# Shaping a nanobody against a KTSC domain protein

The target is a KTSC domain-containing protein from an unclassified Leifsonia: MNHEQYVQKMSEIGYSREDAEDLIWLSKDSSDLVLRTFNFVPTAEGLYEIWISGDRDDFFRVSGPNGEEFLGTLSDAYEYVFERKRKWREKQARAQQQPE

The starting binder is a nanobody, numbered sequentially rather than by an antibody scheme: QVKLEESGGGLVQAGGSLRLSCAASGRTDDIDVMGWFRQTPGKERELVAAIWVETGTTHYADSVKGRFTISRDNAKSTVYLQMNSLKPEDTAVYYCAAYGLDPWEDYWGPGTQVTVSS

This is the structural model for those sequences.
């Protein structure tokens, strides 16, 4: 998945290009992080870490699927964000359709 | 809405141990990460440890690695911080925090005092 494919897939689940792009920060290094954003941080091997924080400057790496901190290609990082938002949108849609 | 409540703080001698607990109640099914922060008067709050709810992946501040262990009881929505080999510089108010990332929300407990005497 590249940037344009990510934006297209996010639009299919209800995110504008701007909103999809605002979820991600392509960091220069681990000192270049943005709050409330999935920060894609490159490593020397050309793989990416993803760093997050809420309202505080205390950043930490997201969990990968195998119980270790996420490490993957840029494509894997885009897929991680998309899958999180897809799952959340499905959960939100089910909650709005609660039976009487 | 998530409510967090810490317990287990107190006074301990240097080299001793304490175990903090944080009970989460309310809508806890949207919580992705739980963790512990600490703050001393006049300083910024700092992350101590965090744990990912789904996978159990942990993160520790360098200052506590090898001494502190974060764990979670999935059945009770409770997170623990086992603090071993305590030092006077670990003296702080310890806050439990919980994060939802979809959308970004954070919840905080009222804090519990830990005091380590020499």
């Amino acid at each position: 998945m590249n940037h344009e494919q990510y934006v297209q897939k996010m639009s299919e689940i209800g995110y504008s290009r701007e909103d999809a792009e605002d979820l991600i920060w392509l960091s220069k290094d681990s000192s270049d992080l943005v709050l409330r954003t999935f920060n894609f941080v490159p490593t020397a091997e050309g793989l990416y870490e993803i760093w997050i924080s809420g309202d505080r400057d205390d950043f930490f790496r997201v969990s990968g699927p195998n119980g270790e901190e996420f490490l993957g290609t840029l494509s894997d990082a885009y897929e991680y964000v998309f899958e999180r938002k897809r799952k959340w949108r499905e959960k939100q849609a089910r909650a709005q359709q609660q039976p009487e | 809405q998530v409510k967090l409540e810490e317990s287990g703080g107190g006074l301990v001698q240097a080299g001793g141990s304490l175990r903090l607990s944080c009970a989460a109640s309310g809508r806890t099914d949207d919580i992705d990460v739980m963790g512990w922060f600490r703050q001393t008067p006049g300083k910024e709050r700092e992350l101590v440890a965090a744990i990912w709810v789904e996978t159990g992946t942990t993160h520790y501040a360098d200052s506590v690695k090898g001494r502190f262990t974060i764990s979670r009881d999935n059945a009770k929505s409770t997170v623990y911080l086992q603090m071993n080999s305590l030092k006077p510089e670990d003296t702080a108010v310890y806050y439990c925090a919980a994060y939802g990332l979809d959308p970004w929300e954070d919840y905080w407990g009222p804090g519990t005092q830990v005091t380590v005497s020499s």

The site spans the target's strand residues Phe38 and Ile52, neighbouring loops, and a helix bearing Arg84, Lys85, Trp88 and Lys91. Every structure and binding verdict here comes from computation, not measurement.

Each candidate changes the parent, the best binder so far, and is discarded unless predicted to improve on it.

## Candidate 1

Binder Asp32 (CDR1) forms a salt bridge with target Arg84, while Leu101 (CDR3) touches target Ile52, Arg84 and Lys85. Is p.Asp32Leu with p.Leu101Ile predicted to bind more tightly than the parent?

Result: No; predicted binding is far weaker, with no reliable pose. The lost charge or isoleucine's different branching could be responsible.

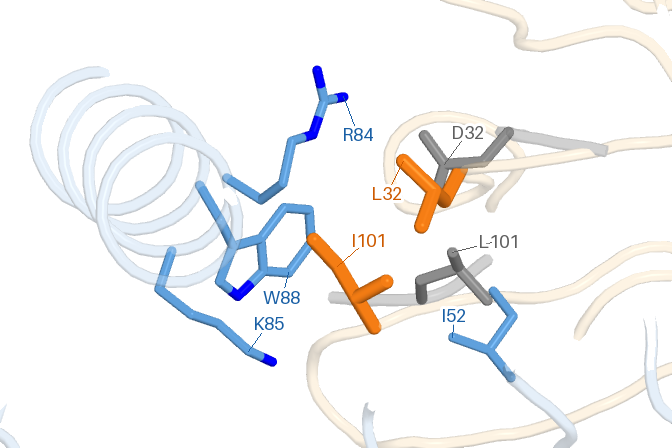
Changes p.Asp32Leu and p.Leu101Ile near target Ile52, Arg84, Lys85 and Trp88, with old side chains gray, new ones orange and target residues blue. The close-ups each come from a single predicted structure, whose polar contacts are dashed; the text counts only contacts that most of the models share.

## Candidate 2

Binder Val53 (CDR2) makes no consistent target contact. In which direction does p.Val53Leu push predicted binding?

Result: Upward, and this becomes the parent. Leu53 makes no consistent contact either, but binder Leu101 now reaches target Phe38, and binder Asp106 pairs with target Arg36. The benefit is probably indirect.

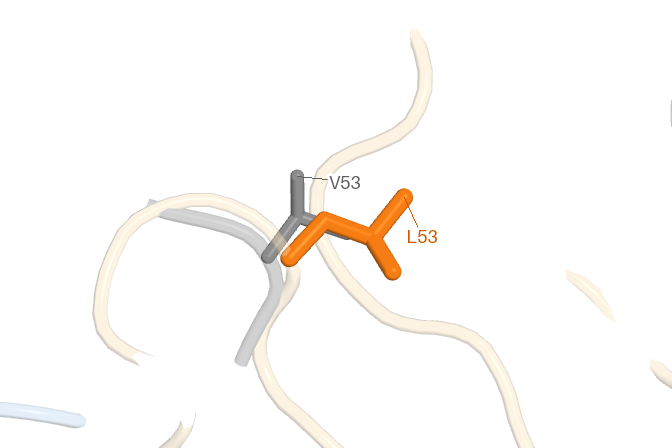
Change p.Val53Leu, with no target residue close enough to draw.

## Candidate 3

Binder Thr55 (CDR2) hydrogen-bonds to target Ser63. Trp104 (CDR3) lies against target Arg36, Thr37, Phe38 and Ile52, hydrogen-bonding to Arg36's backbone. Rate p.Thr55Pro with p.Trp104His: helps, hurts, or neutral?

Result: Hurts predicted binding badly, leaving the pose uncertain. Proline lacks threonine's hydroxyl and histidine offers less nonpolar surface; either could matter.

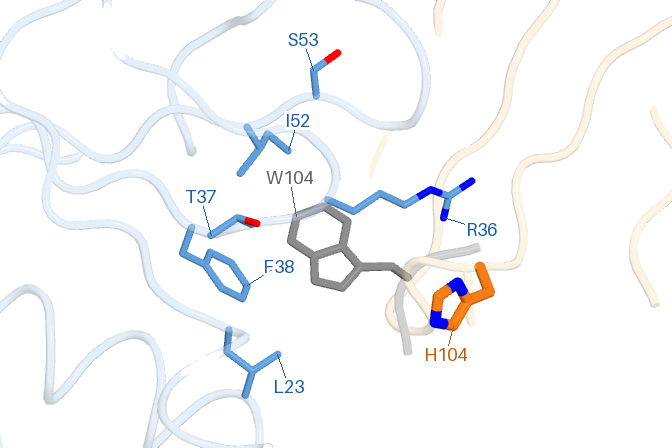
Change p.Trp104His, overlaid on the parent's pose, near target Arg36, Thr37, Phe38 and Ile52.

## Candidate 4

Binder Ala50 (CDR2) just grazes target Phe60. Does p.Ala50Glu affect how the binder is expected to bind?

Result: It seems to: predicted binding weakens greatly, and no dependable pose emerges. A longer, charged side chain probably fits poorly beside the aromatic ring.

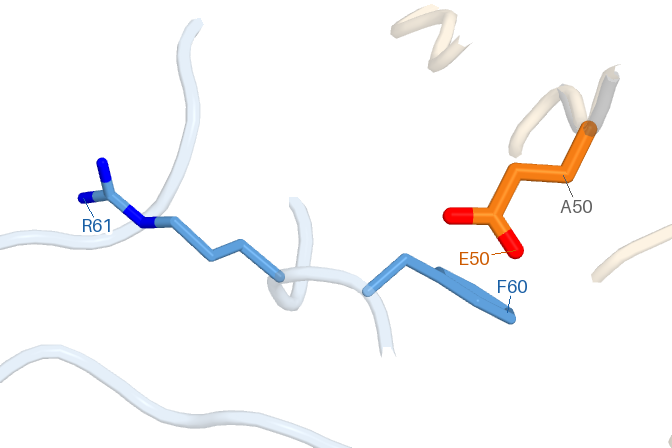
Change p.Ala50Glu, overlaid on the parent's pose, near target Phe60 and Arg61.

## Candidate 5

Binder Thr55 hydrogen-bonds to target Ser63, and Leu101 rests against target Phe38, Ile52 and Arg84. Does p.Thr55Asp with p.Leu101Arg tighten predicted binding?

Result: No; modelled binding is much weaker and the pose unresolved. Arginine plausibly clashes with a nonpolar patch bordered by positive charge, though Asp55 may share the blame.

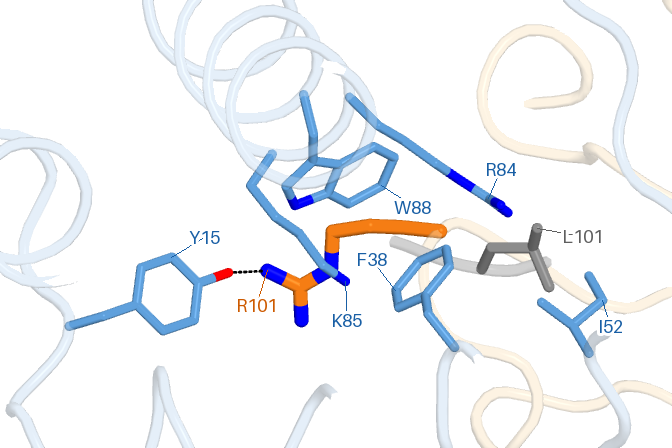
Change p.Leu101Arg near target Phe38, Ile52, Arg84 and Lys85.

## Candidate 6

Binder Trp52 (CDR2) covers target Ile52, Phe60, Val62 and Ser63. Asp102 (CDR3) forms salt bridges with target Arg84 and Lys85 and touches Trp88. Which way do p.Trp52Ser and p.Asp102Tyr push predicted binding?

Result: Sharply downward, without a trustworthy pose. A large ring and a negative charge disappear together, so their costs cannot be separated.

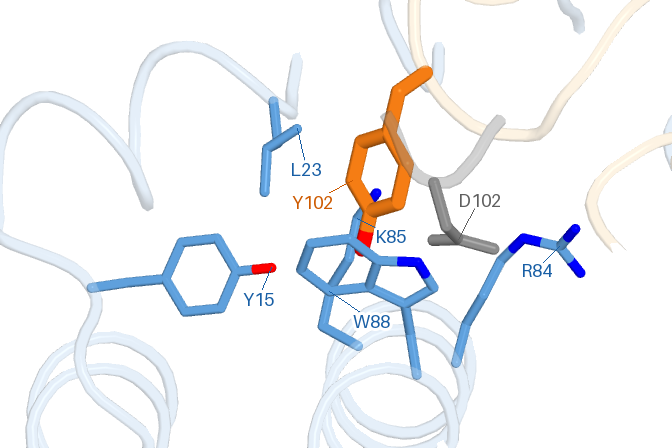
Change p.Asp102Tyr, overlaid on the parent's pose, near target Arg84, Lys85 and Trp88.

## Candidate 7

Binder Asp106 (CDR3) pairs with target Arg36 but also sits near the like-charged target Asp55. Rate p.Asp106Leu: helps, hurts, or neutral?

Result: Hurts severely in the prediction, and the binder finds no convincing pose. These polar surroundings probably suit a side chain that can hydrogen-bond.

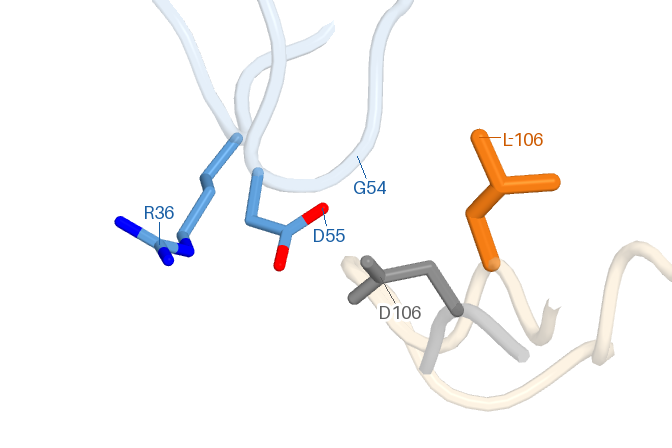
Change p.Asp106Leu near target Arg36, Gly54 and Asp55.

## Candidate 8

Binder Gly100 (CDR3) has no lasting target contact. Does p.Gly100Leu affect predicted binding?

Result: It seems to: computed binding improves, giving a new parent. Leu100 also lacks lasting contacts, though binder Asp106 now touches target Gly54. Replacing flexible glycine may steady the loop, but contacts alone do not explain the gain.

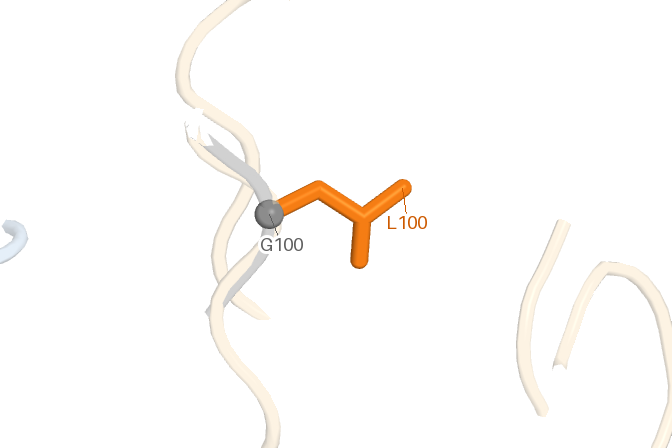
Change p.Gly100Leu, with no target residue within drawing range.

## Candidate 9

Binder Asp102 bridges target Arg84 and Lys85 and leans on Trp88. Is the p.Asp102Leu candidate expected to bind more tightly than the parent?

Result: No; expected binding is far weaker. Leu102 touches target Phe38, Arg84 and Lys85, but the salt bridges and the Trp88 contact vanish. Nonpolar packing apparently cannot replace charge pairing here.

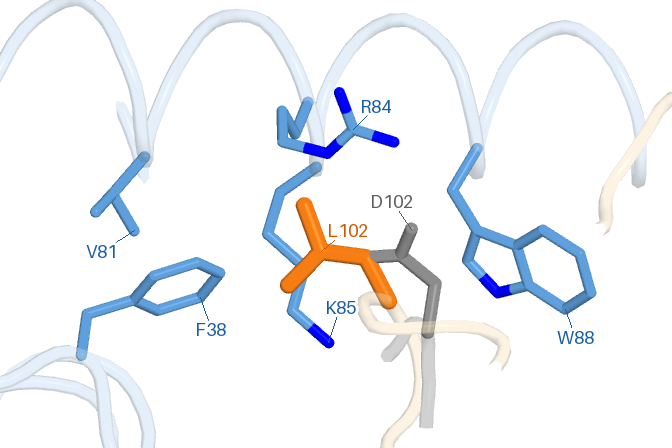
Change p.Asp102Leu near target Phe38, Arg84, Lys85 and Trp88.

## Candidate 10

Binder Leu101 nestles among target Phe38, Ile52 and Arg84, its backbone hydrogen-bonded to Lys85. In which direction does p.Leu101Tyr push predicted binding?

Result: Downward. Tyr101 keeps the Ile52 and Lys85 contacts and adds a hydrogen bond to target Ser53's backbone, but loses Phe38 and Arg84. Leucine's shape probably fits this spot better.

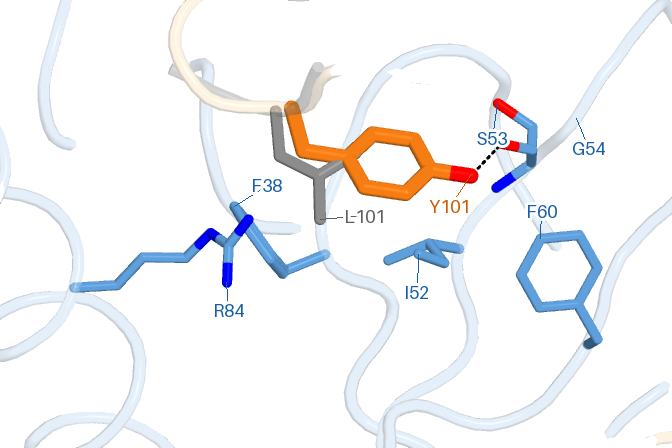
Change p.Leu101Tyr near target Phe38, Ile52, Ser53 and Arg84.

## Candidate 11

Binder Thr57 (CDR2) hydrogen-bonds to target Ser63 and Gly67. Asp106 pairs with target Arg36, touches Gly54 and bonds to the backbone of like-charged Asp55. Rate p.Thr57Leu with p.Asp106Asn: helps, hurts, or neutral?

Result: Helps predicted binding, and both changes enter the parent. Leu57 gives up hydrogen bonds but spreads across target Ser63, Gly67, Glu68 and Glu69. Asn106 loses the salt bridge yet keeps the backbone bond, without repelling Asp55. Broader packing, reduced repulsion or both may explain the gain.

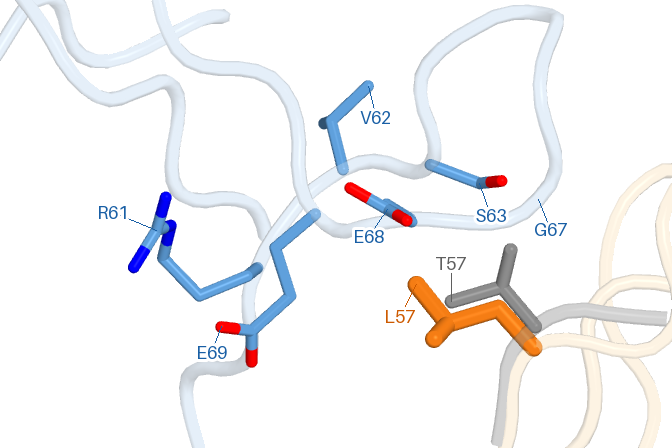
Change p.Thr57Leu near target Ser63, Gly67, Glu68 and Glu69.

## Candidate 12

Binder Leu57 lies along target Ser63, Gly67, Glu68 and Glu69. Does p.Leu57Phe affect modelled binding?

Result: It seems to: predicted binding weakens. Phe57 retains those partners and adds target Arg61 and Val62, so the contacts do not explain the decline. The rigid ring may simply fit less comfortably.

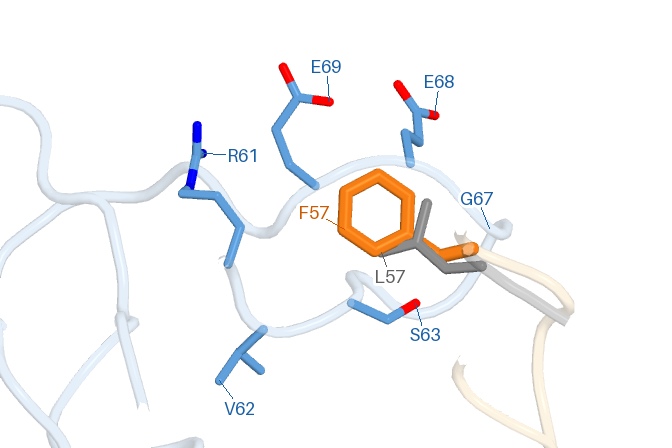
Change p.Leu57Phe near target Arg61, Val62, Ser63 and Gly67 to Glu69.

## Candidate 13

Binder Trp104 covers target Arg36, Thr37, Phe38 and Ile52 and hydrogen-bonds to Arg36's backbone. Is p.Trp104Leu predicted to bind more tightly than the parent?

Result: No; computed binding is much weaker. Leu104 still touches target Arg36, Thr37 and Phe38, but misses Ile52 and can hydrogen-bond only through its own backbone. It is probably too small for this surface.

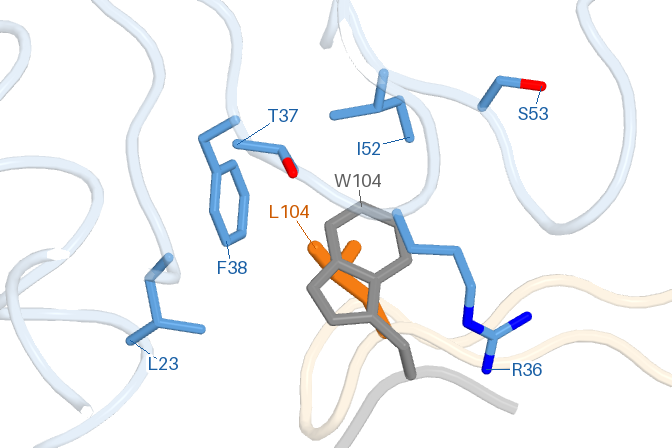
Change p.Trp104Leu near target Arg36, Thr37, Phe38 and Ile52.

## Candidate 14

Binder Tyr99 (CDR3) touches target Ser53, Gly54 and Phe60, while Trp104 spans target Arg36 to Phe38 and Ile52. Which way do p.Tyr99Leu and p.Trp104Glu push predicted binding?

Result: Steeply downward. Leu99 keeps only target Phe60, and Glu104 only target Arg36. Losing aromatic surface at either position, or both, is the likely cause.

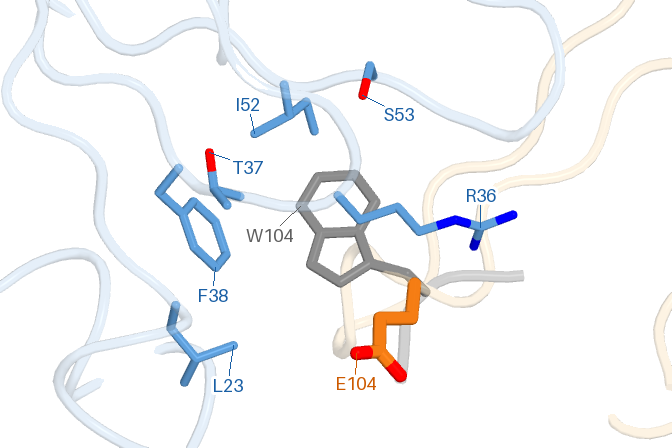
Change p.Trp104Glu near target Arg36, Thr37, Phe38 and Ile52.

## Candidate 15

Binder Trp52 sits against target Ile52, Phe60, Val62 and Ser63 and hydrogen-bonds to Arg61's backbone. Rate p.Trp52Met: helps, hurts, or neutral?

Result: Hurts predicted binding greatly. Met52 reaches only target Val62 and Ser63, and the hydrogen bond is gone. A slender nonpolar chain apparently cannot replace tryptophan's broad ring and its NH donor.

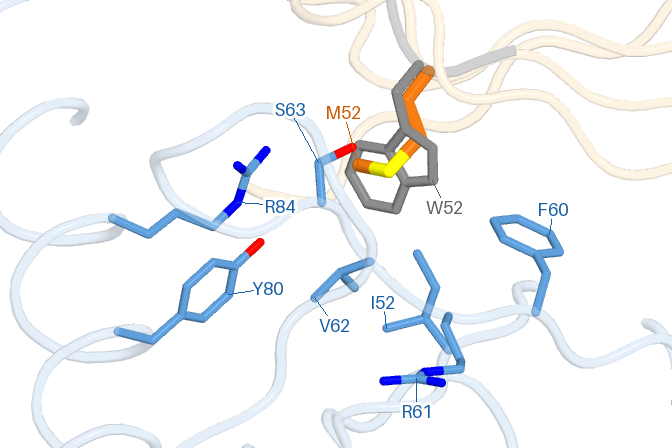
Change p.Trp52Met near target Ile52 and Phe60 to Ser63.

## Candidate 16

Binder Trp104 covers target Arg36 to Phe38 and Ile52, and Asn106 touches target Gly54 and Asp55. Does p.Trp104Phe with p.Asn106Glu affect predicted binding?

Result: It seems to: modelled binding weakens. Phe104 preserves the packing but lacks tryptophan's side-chain hydrogen bond, while Glu106 loses target Gly54 and returns negative charge beside target Asp55. Either could account for the drop.

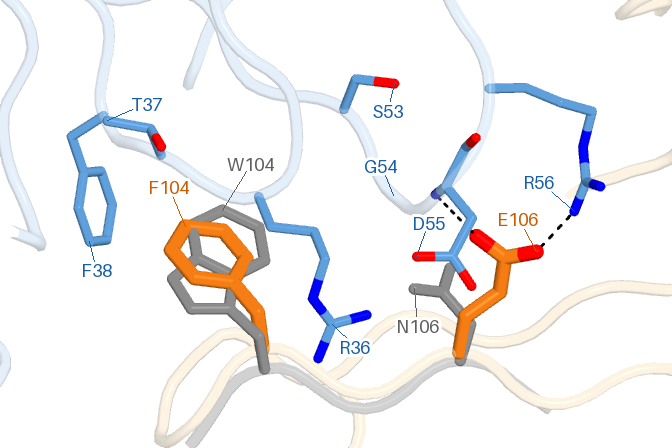
Changes p.Trp104Phe and p.Asn106Glu near target Arg36, Phe38, Gly54 and Asp55.

## Candidate 17

Binder Leu57 touches target Ser63 and Gly67 to Glu69, and Asp102 pairs with target Arg84 and Lys85. Does p.Leu57Val with p.Asp102Thr tighten predicted binding?

Result: No; expected binding is far weaker. Val57 keeps the same partners, whereas Thr102 touches target Lys85 and Trp88 without salt bridges. Candidate 9 makes the lost charge the likelier cause, though valine may contribute.

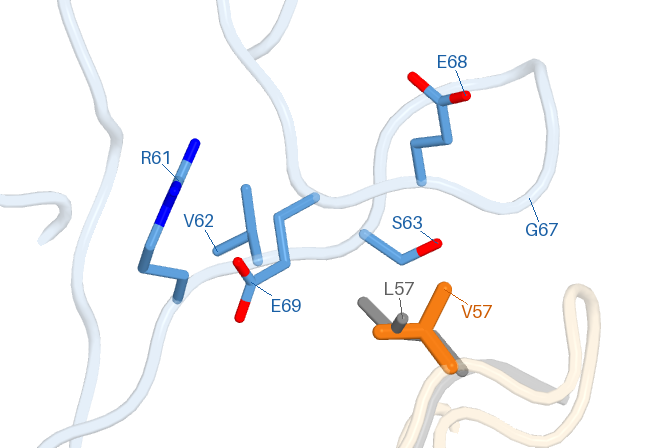
Change p.Leu57Val near target Ser63, Gly67, Glu68 and Glu69.

## Candidate 18

Binder Trp104 combines a hydrogen bond to target Arg36's backbone with packing that extends to Thr37, Phe38 and Ile52. In which direction does p.Trp104Asn push predicted binding?

Result: Strongly downward. Asn104 retains the hydrogen bond but touches only target Arg36, suggesting that the bond cannot compensate for lost packing.

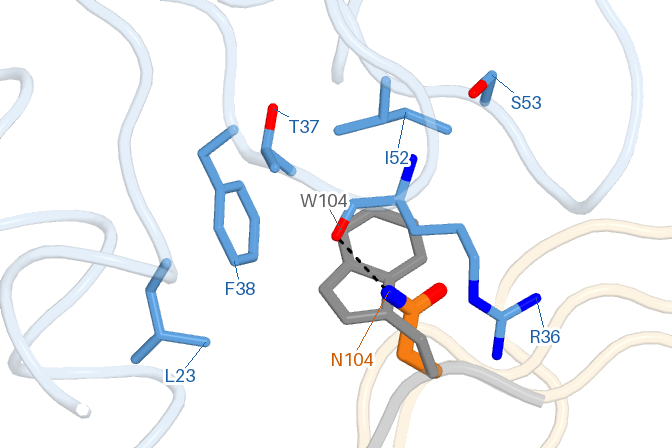
Change p.Trp104Asn near target Arg36, Thr37, Phe38 and Ile52.

## The final design

Candidate 11 is the best overall, carrying p.Val53Leu, p.Thr57Leu, p.Gly100Leu and p.Asp106Asn. It is predicted to bind far better than the starting nanobody, with a confidently modelled interface.

Its sequence is: QVKLEESGGGLVQAGGSLRLSCAASGRTDDIDVMGWFRQTPGKERELVAAIWLETGLTHYADSVKGRFTISRDNAKSTVYLQMNSLKPEDTAVYYCAAYLLDPWENYWGPGTQVTVSS

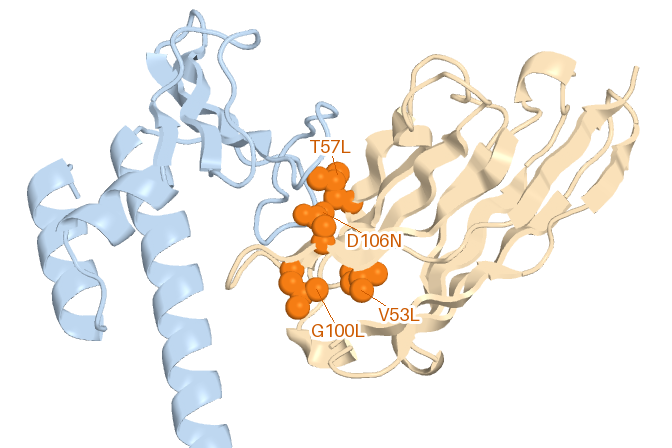
The final complex, with the target pale blue, the binder pale orange and side chains that differ from the start as orange spheres.

## What this target wants

The predictions favor tryptophan at binder positions 52 and 104. Both rings reach target Ile52, one also covering Phe60 and the other Phe38, and each adds a hydrogen bond to the target's backbone. They also favor leucine at binder position 101, against target Phe38 and Ile52, and aspartate at 102, facing target Arg84 and Lys85. Binder Asp32 pairs with Arg84 too, but is never tested alone.

Around this core, the models prefer leucine at binder position 57 and neutral, polar asparagine at 106, although these two arrive together. Leucines at 53 and 100 appear to help indirectly.

On these predictions, avoid shrinking either tryptophan, removing the charge at binder position 102, or placing glutamate at 50, leucine at 106, tyrosine at 101 or phenylalanine at 57.